The target is hydroxysteroid dehydrogenase-like protein 2 from Sarcoptes scabiei.

Target sequence: MSSKANQFVCKLNHRGLCSQSDATMQIFEKAKPMIDDEMKKKINGTILFQVSGRNYFFKAQEAEPLTIEKVDEAPKADVTMITEEETFLKIATGKTKPAVAFMSGKLKIRGNIELAMRAEVMFKAIQNKGDE

Starting nanobody, numbered sequentially along the chain: QVQLQESGGGLVQAGGSLRLSCAASAANFRIFYMGWYRQAPGKERAAAAAADLLGDGDAADSVKGRFTISRDNAKNTVYLQMNSLKPEDTAVYYCAAVVASEDNRKYWGQGTQVTVSS

Modelled complex:
């Protein structure tokens, strides 16, 4: 019936390790080069994305390189955004607005409100840039 | 603390339109996510539309294309334009305001009845 259910796509990462496809991380990798220095300075902080229980740590601190890393342990962050992968992908592809997900309880936002607002502005600008 | 007052509900024939308004009394209206919820008889309250702090928003999937949320920060007011109404849209419609926080606290209006006759 479903002996193929456990089959996975193996991709070598930059460290030569085999890893399964991660749709959430692919979205972040696509967005990362679109974040310029001005956007990084406006964020000047850290965001933890918890997507289906997996941790993606976004560091956009002014004096540091921009990084987005999948991490096993949830670090302290200025803002934490919590959602399921289905909801995350719908937001990233424009099928659901973050406000609708937040108000329906499918997206939770905790921490520094001012930074969360600046992050939303940045991600909207990146999405518009990508549509050009 | 915020207080919310809905208006604009009523009886309308199927295919018709209504515009709901929600006036907010709050010291800093701009820090709230705003939304409209509805509760049909025997059902749980569910989100119908939401807008972020900048007024960017959308309707929920069940009413997308028919309902439009808009926000006027100068008047501390949020609106729900409801077009192509169906009997299934009959519900009490509630305005809600939420600040992003660990408490995820929602402030609710008293609700306004919308009844769509077939």
């Amino acid at each position: 019936m479903s002996s193929k259910a456990n089959q996975f796509v193996c991709k070598l990462n930059h460290r030569g390790l085999c890893s399964q496809s991660d749709a959430t991380m692919q979205i972040f990798e696509k967005a990362k080069p679109m974040i310029d220095d001005e956007m990084k300075k406006k964020i000047n902080g850290t965001i933890l994305f918890q997507v289906s229980g997996r941790n993606y740590f976004f560091k956009a601190q002014e004096a540091e390189p921009l990084t987005i890393e999948k991490v096993d342990e949830a670090p302290k962050a200025d803002v934490t955004m919590i959602t399921e992968e289905e909801t995350f992908l719908k937001i990233a592809t424009g099928k659901t607005k973050p406000a609708v997900a937040f108000m329906s309880g499918k997206l939770k936002i905790r921490g520094n409100i001012e930074l969360a607002m600046r992050a939303e502005v940045m991600f909207k600008a990146i999405q518009n840039k990508g549509d050009e | 603390q915020v207080q919310l007052q809905e208006s604009g509900g009523g009886l309308v024939q199927a295919g018709g339109s209504l515009r709901l308004s929600c006036a907010a009394s709050a010291a800093n209206f701009r820090i709230f996510y705003m939304g409209w919820y509805r509760q049909a008889p025997g059902k749980e309250r569910a989100a119908a539309a939401a807008a972020d702090l900048l007024g960017d928003g959308d309707a929920a999937d069940s009413v997308k294309g028919r309902f439009t949320i808009s926000r006027d920060n100068a008047k501390n007011t949020v609106y729900l334009q409801m077009n192509s109404l169906k009997p299934e849209d009959t519900a009490v419609y509630y305005c809600a305001a939420v600040v992003a926080s660990e408490d995820n606290r929602k402030y609710w209006g008293q609700g306004t009845q919308v009844t769509v006759s077939s």

All structures and binding effects here are model predictions, and experiments might show something different.

## Candidate 1: Y33N and D52A

The binder's Y33, in CDR1, rests against target A99 and F102 and hydrogen-bonds to E120. D52, in CDR2, forms a salt bridge with target K124 but lies near the like-charged E120. Together, the edits are predicted to destabilize the complex severely. No reliable binding arrangement emerges, and the loss cannot be assigned to either edit. The starting design remains the running best.

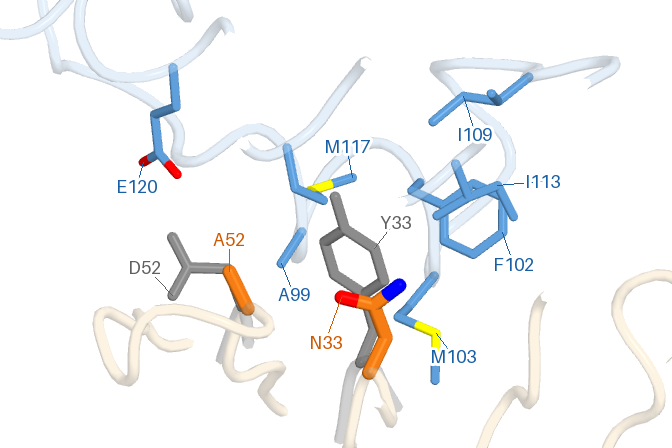
Y33N and D52A near target A99, F102 and E120, with old side chains gray, new ones orange and target residues blue. The close-ups each come from a single predicted structure, whose polar contacts are dashed; only those that persist from model to model count as bonds in the text.

## Candidate 2: E102P

E102, in the binder's CDR3, only grazes target R110. Proline here is predicted to stabilize the complex greatly, and this candidate becomes the running best. P102 has no lasting target contact, but binder F32 now meets target I113 and M117, and framework A47 reaches M103, while binder D58 and A100 lose contacts. Proline restricts the backbone, so it may help indirectly by shaping the loop.

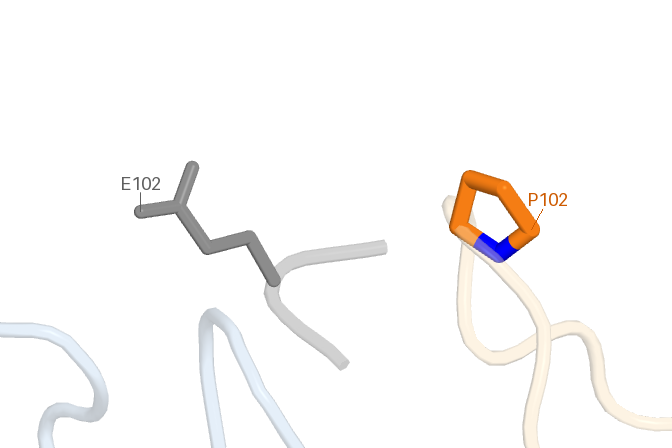
E102P, with the old binder overlaid on the new pose and no target residue close enough to draw.

## Candidate 3: F32Y and L54N

F32, in CDR1, lies against target I113 and M117, while L54, in CDR2, brushes target V121. The pair is predicted to destabilize the complex and is dropped. The binder shifts: N54 reaches target M117, Y32 has no steady contact, and the bonds from binder Y33 and D52 to the target disappear. Tyrosine's hydroxyl may suit that greasy patch poorly, though L54N could also contribute.

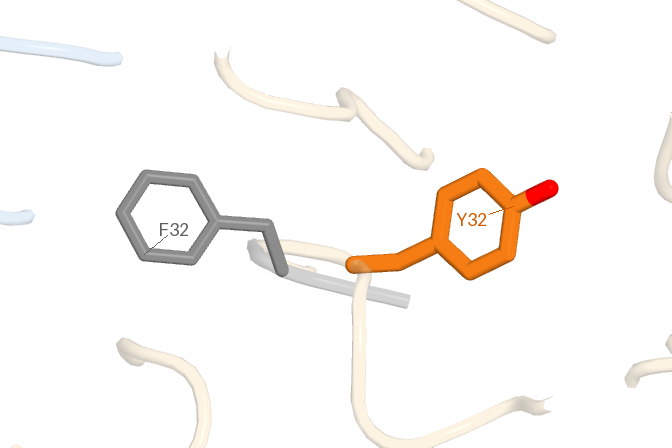
F32Y, with the old binder overlaid on the new pose and no target residue within drawing range.

## Candidate 4: Y33F and D58S

These edits remove the hydroxyl through which binder Y33 bonds to target E120, and shorten D58, a CDR2 residue at the fringe of target K97 and V100. Strong destabilization of the complex is predicted, so neither is kept. F33 touches target A99, I113 and M117 but no longer F102, and S58 stays marginal. Binder D52 also loses its salt bridge. The ring may be seated less well, but the edits' effects cannot be separated.

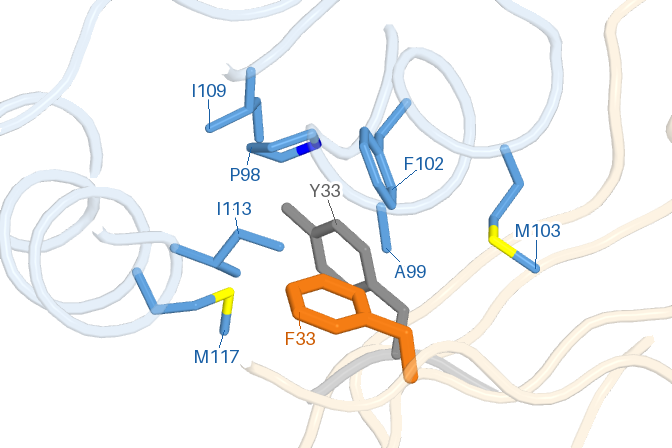
Y33F among target A99, F102, I113 and M117.

## Candidate 5: D52Y

A large aromatic side chain replaces the binder aspartate between target E120 and K124. This is predicted to destabilize the complex sharply, and D52 stays. Y52 contacts target P98, A99 and M117, but the salt bridge goes, as do binder Y33's hydrogen bond and A50's contact with target V100. The ring probably disturbs its neighbors more than its own packing repays.

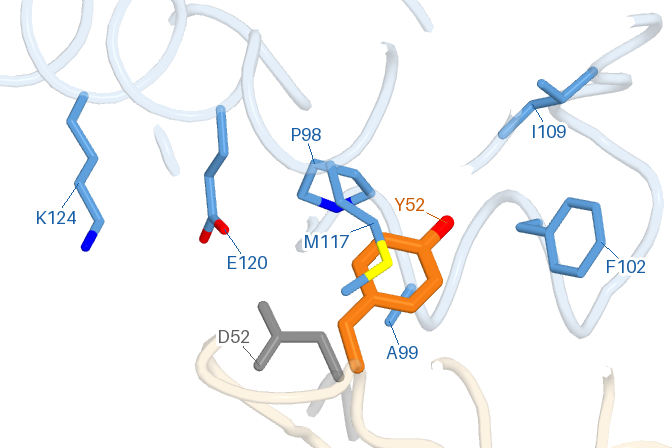
D52Y with target P98, A99, M117, E120 and K124.

## Candidate 6: D56N

D56, in CDR2, forms salt bridges with target K97 and K124. Its neutral counterpart is predicted to destabilize the complex greatly and is discarded. The binder finds no dependable pose. Lost charge pairing is a tempting explanation, but without a reliable structure the cause is unclear.

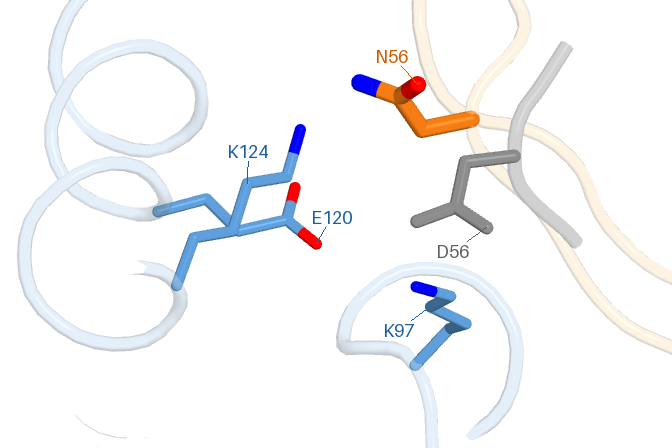
D56N near target K97, E120 and K124.

## Candidate 7: D52S and V98L

Binder D52 pairs with target K124, and V98, in CDR3, sits against target F102. Changing both is predicted to leave the complex much less stable, so the running best stands. S52 hydrogen-bonds to target E120 and L98 adds contact with M103, yet binder F32 and A47 lose their hydrophobic contacts. The local gains may come at the expense of the wider fit.

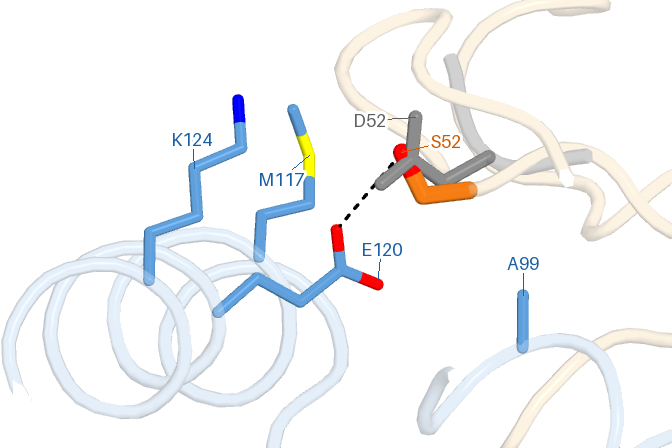
D52S beside target A99, M117, E120 and K124.

## Candidate 8: L54I and V98K

Binder L54 skims target V121, and V98 touches target F102. The prediction is a large destabilization of the complex, and both edits are rejected. I54 only brushes target K124, while K98 contacts F102 and M103 and hydrogen-bonds to the F102 backbone. Binder F32 and A47 again lose their contacts, hinting that longer side chains at 98 unsettle the interface, although neither was tried alone.

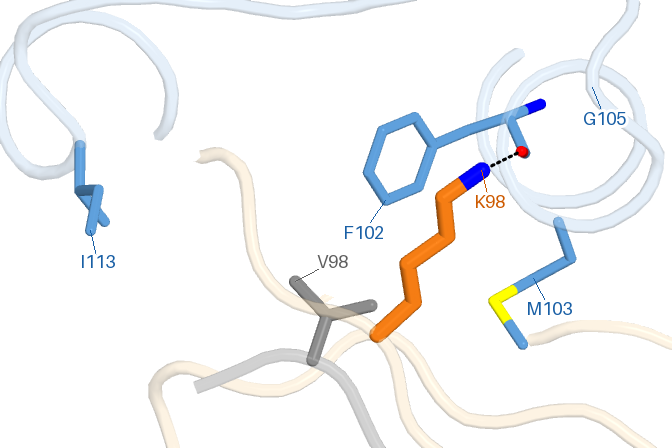
V98K next to target F102, M103 and G105.

## Candidate 9: V99P

V99, in the binder's CDR3, has no persistent target contact in the running best. Proline is predicted to destabilize the complex substantially and is not retained. P99 grazes target I113, while binder F32 and A47 disengage. The backbone restriction that seems useful at 102 may distort the loop here.

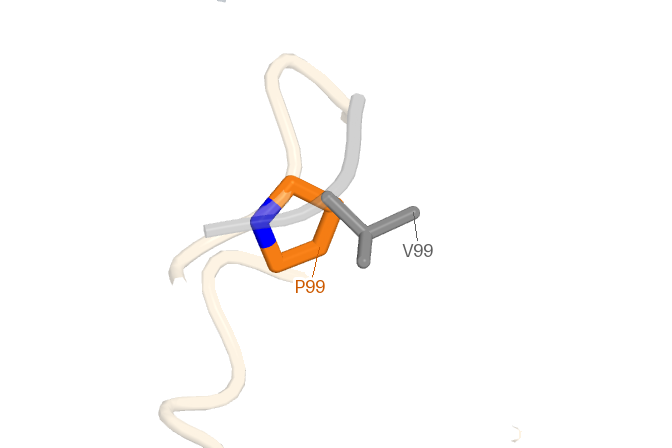
V99P, with no target residue near enough to draw.

## Candidate 10: F32V

Valine replaces the binder ring lying against target I113 and M117. The edit is predicted to stabilize the complex, giving a new running best. V32 keeps those contacts, binder Y33 reaches M117, and binder N104 hydrogen-bonds to the backbone of target I109. The Y33 hydrogen bond and D52 salt bridge vanish, so neither appears essential. A compact hydrophobic side chain probably lets the surrounding loops settle closer.

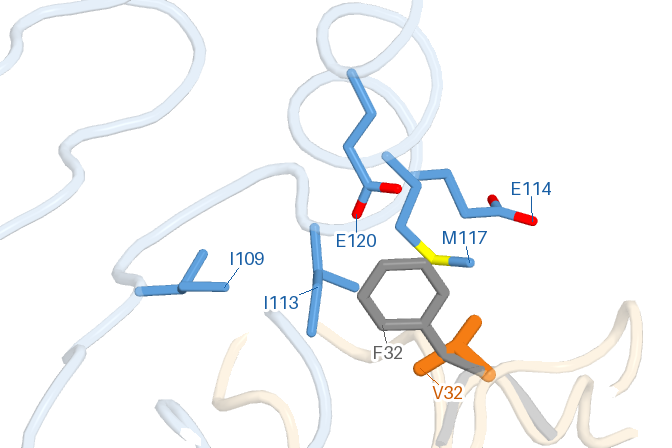
F32V near target I109, I113, E114 and M117.

## Candidate 11: A50V

A50, in CDR2, nestles against target A99, V100 and M103. Enlarging it is predicted to destabilize the complex heavily, so alanine stays. V50 touches the same residues, and binder Y33 and P102 even gain contacts. These changes do not explain the loss, though the site may simply be too tight for valine.

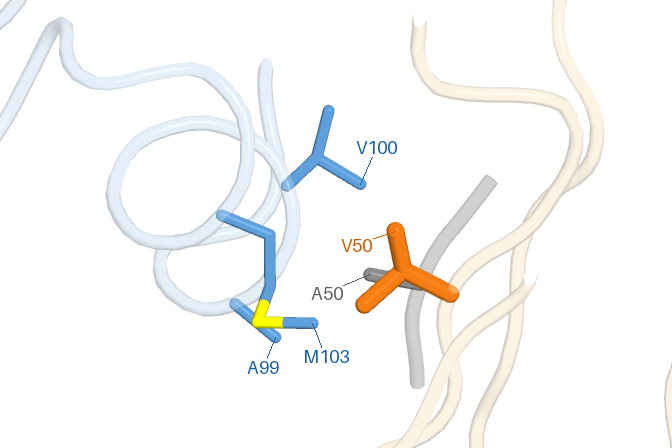
A50V against target A99, V100 and M103.

## Candidate 12: Y33I and L53N

Binder Y33 now touches target A99, F102, I113 and M117, and L53, in CDR2, leans on M117. The combination is predicted to stabilize the complex and becomes the running best. I33 contacts target A99, F102, M103 and M117, while N53 lies loosely beside E114. Binder D52 and L54 pick up M117 as V32 trades it for E114. Isoleucine plausibly suits this nonpolar surface, but the credit belongs to the pair.

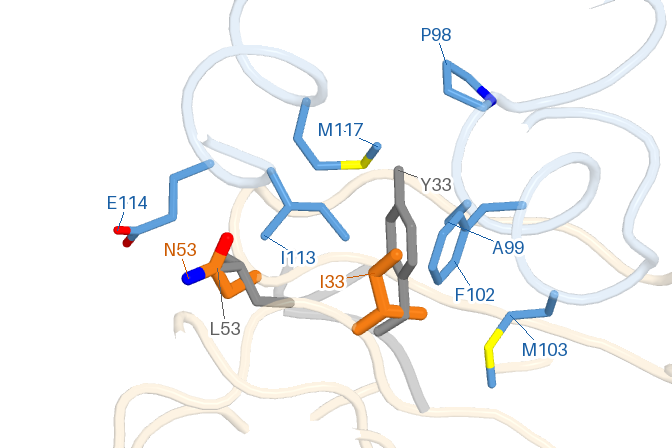
Y33I and L53N with target A99, F102, M103, E114 and M117.

## Candidate 13: V32Y

Binder V32 sits against target I113 and E114. With tyrosine, the complex is predicted to be greatly destabilized, and valine is retained. Y32 makes no steady contact, binder R30 loses its salt bridge to target E114, and I33 leaves target A99. As in candidate 3, tyrosine fails to engage, suggesting that it is too bulky or polar for this spot.

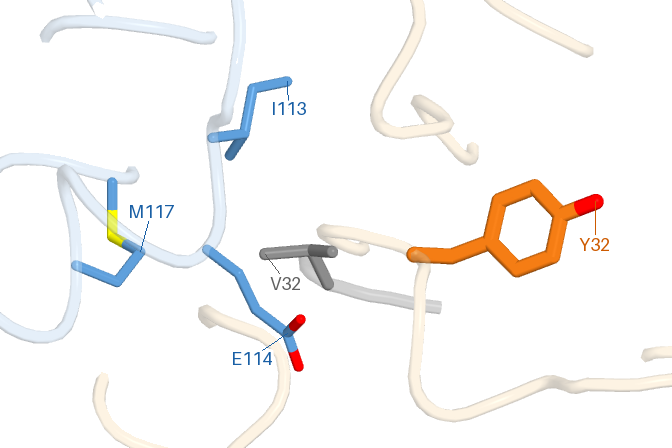
V32Y near target I113, E114 and M117.

## Candidate 14: D56R

This edit reverses the charge of binder D56, which bridges target K97 and K124 while lying near E120. Predicted stability is essentially unchanged, and the running best holds. R56 forms a salt bridge with target E120 and hydrogen-bonds to the M117 backbone. This mixed-charge patch apparently offers partners for either sign.

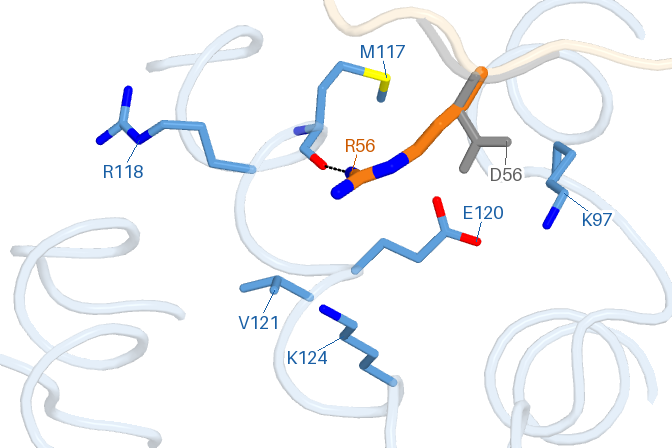
D56R among target K97, M117, E120 and K124.

## Candidate 15: D56M

Methionine removes the charge that pairs binder D56 with target K97 and K124. It is predicted neither to stabilize nor to destabilize the complex appreciably, and is not adopted. M56 lies along target K97, E120 and K124. Packing and relief from E120's repulsion may offset the missing salt bridges. Charge alone is therefore a poor explanation for D56N, which was tried in an earlier design.

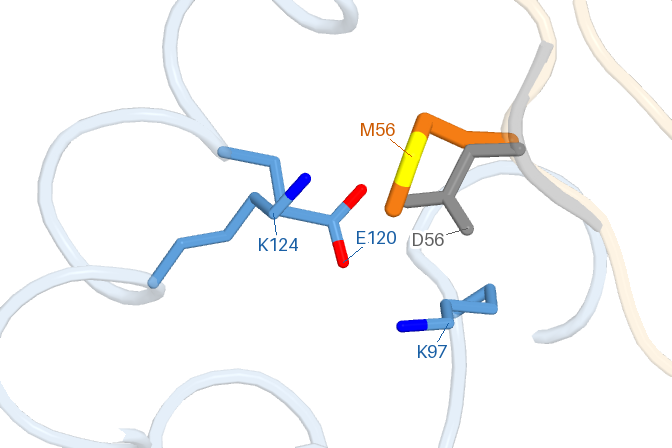
D56M alongside target K97, E120 and K124.

## Candidate 16: V32F and I33P

Binder V32 contacts target I113 and E114, and I33 spans A99, F102, M103 and M117. Replacing both is predicted to destabilize the complex markedly, so neither edit carries forward. F32 retains only E114, and P33 loses M117, as do binder D52 and L54. Renewed bulk at 32, a constrained backbone at 33, or both could loosen this hydrophobic cluster.

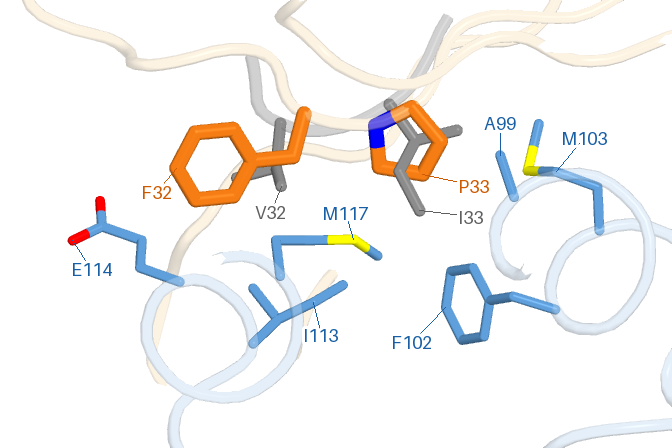
V32F and I33P by target A99, F102, M103, I113 and M117.

## Candidate 17: A100R

A100, in CDR3, touches target E114. Arginine makes little difference to the complex's predicted stability, and alanine stays. R100 contacts target N112 and forms a salt bridge with E114, to which binder N53 now hydrogen-bonds. The cost of shedding water and ordering a long side chain may cancel these gains.

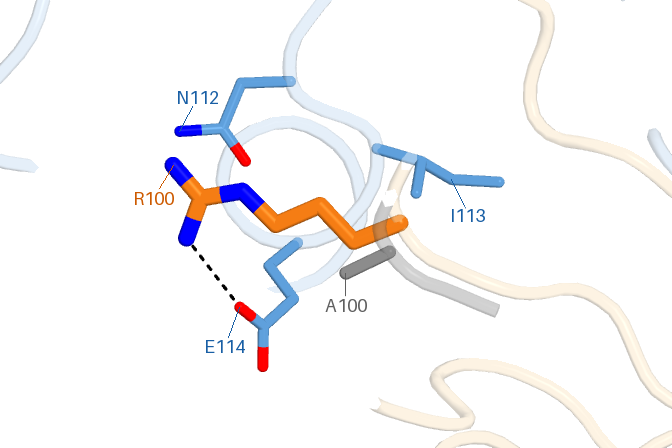
A100R with target N112, I113 and E114.

## Candidate 18: L54V and D56H

Binder L54 rests on target M117 and R118, and D56 pairs with K97 and K124. The complex is predicted to be about as stable with these edits as without, so they are left out. V54 keeps only M117, while H56 hydrogen-bonds to target E120 and lies against K124. Binder N53 gains a hydrogen bond to target E114. Gains and losses seem to balance.

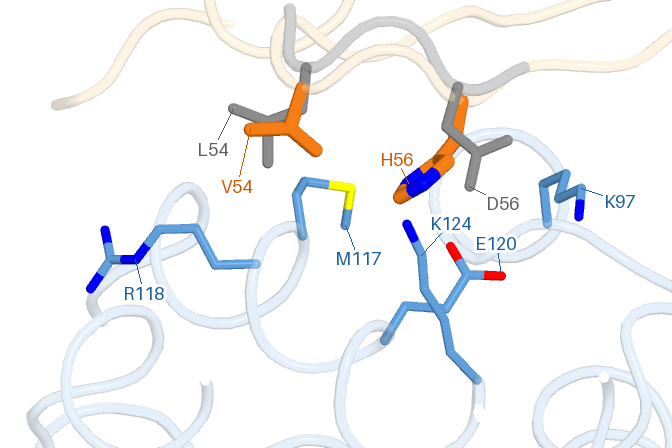
L54V and D56H near target K97, M117, R118, E120 and K124.

## What this target wants

The best design overall is candidate 12, carrying F32V, Y33I, L53N and E102P. It is predicted to form a much more stable complex than the starting nanobody, with a confidently modelled interface.

Final sequence: QVQLQESGGGLVQAGGSLRLSCAASAANFRIVIMGWYRQAPGKERAAAAAADNLGDGDAADSVKGRFTISRDNAKNTVYLQMNSLKPEDTAVYYCAAVVASPDNRKYWGQGTQVTVSS

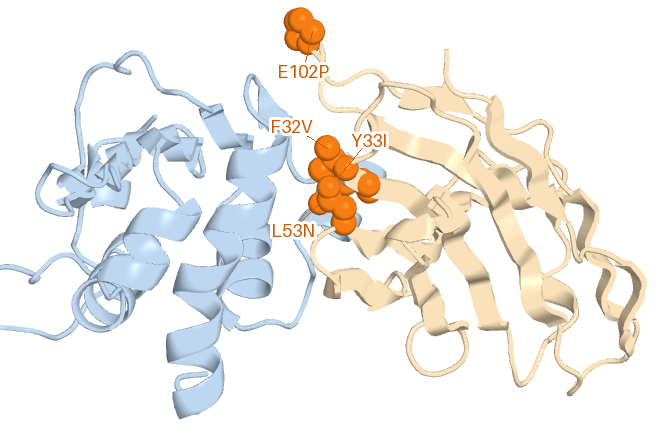
The final complex, with the target pale blue, the binder pale orange and side chains that differ from the start as orange spheres.

The predictions favor compact hydrophobic side chains against the target's helical surface of A99, V100, F102, M103, I113 and M117. Binder V32, I33, A47, A50, L54 and V98 cover it, with valine preferred over aromatics at 32 and alanine over valine at 50. Proline is favored at binder position 102, probably for loop shape.

Around that core, binder R30 pairs with target E114, while Y37, K64 and N104 hydrogen-bond to the target backbone, though none was edited. Aspartate remains the safest choice at binder 52. Position 56 accepts aspartate, arginine or methionine, and histidine alongside L54V, while 100 accepts alanine or arginine.

The predictions argue against tyrosine at binder 32 or 52, asparagine at 56 and proline at 99, and less certainly against longer side chains at 98. An extra salt bridge or hydrogen bond is no assurance of better predicted binding, and preserving the fit of the hydrophobic core appears to matter more.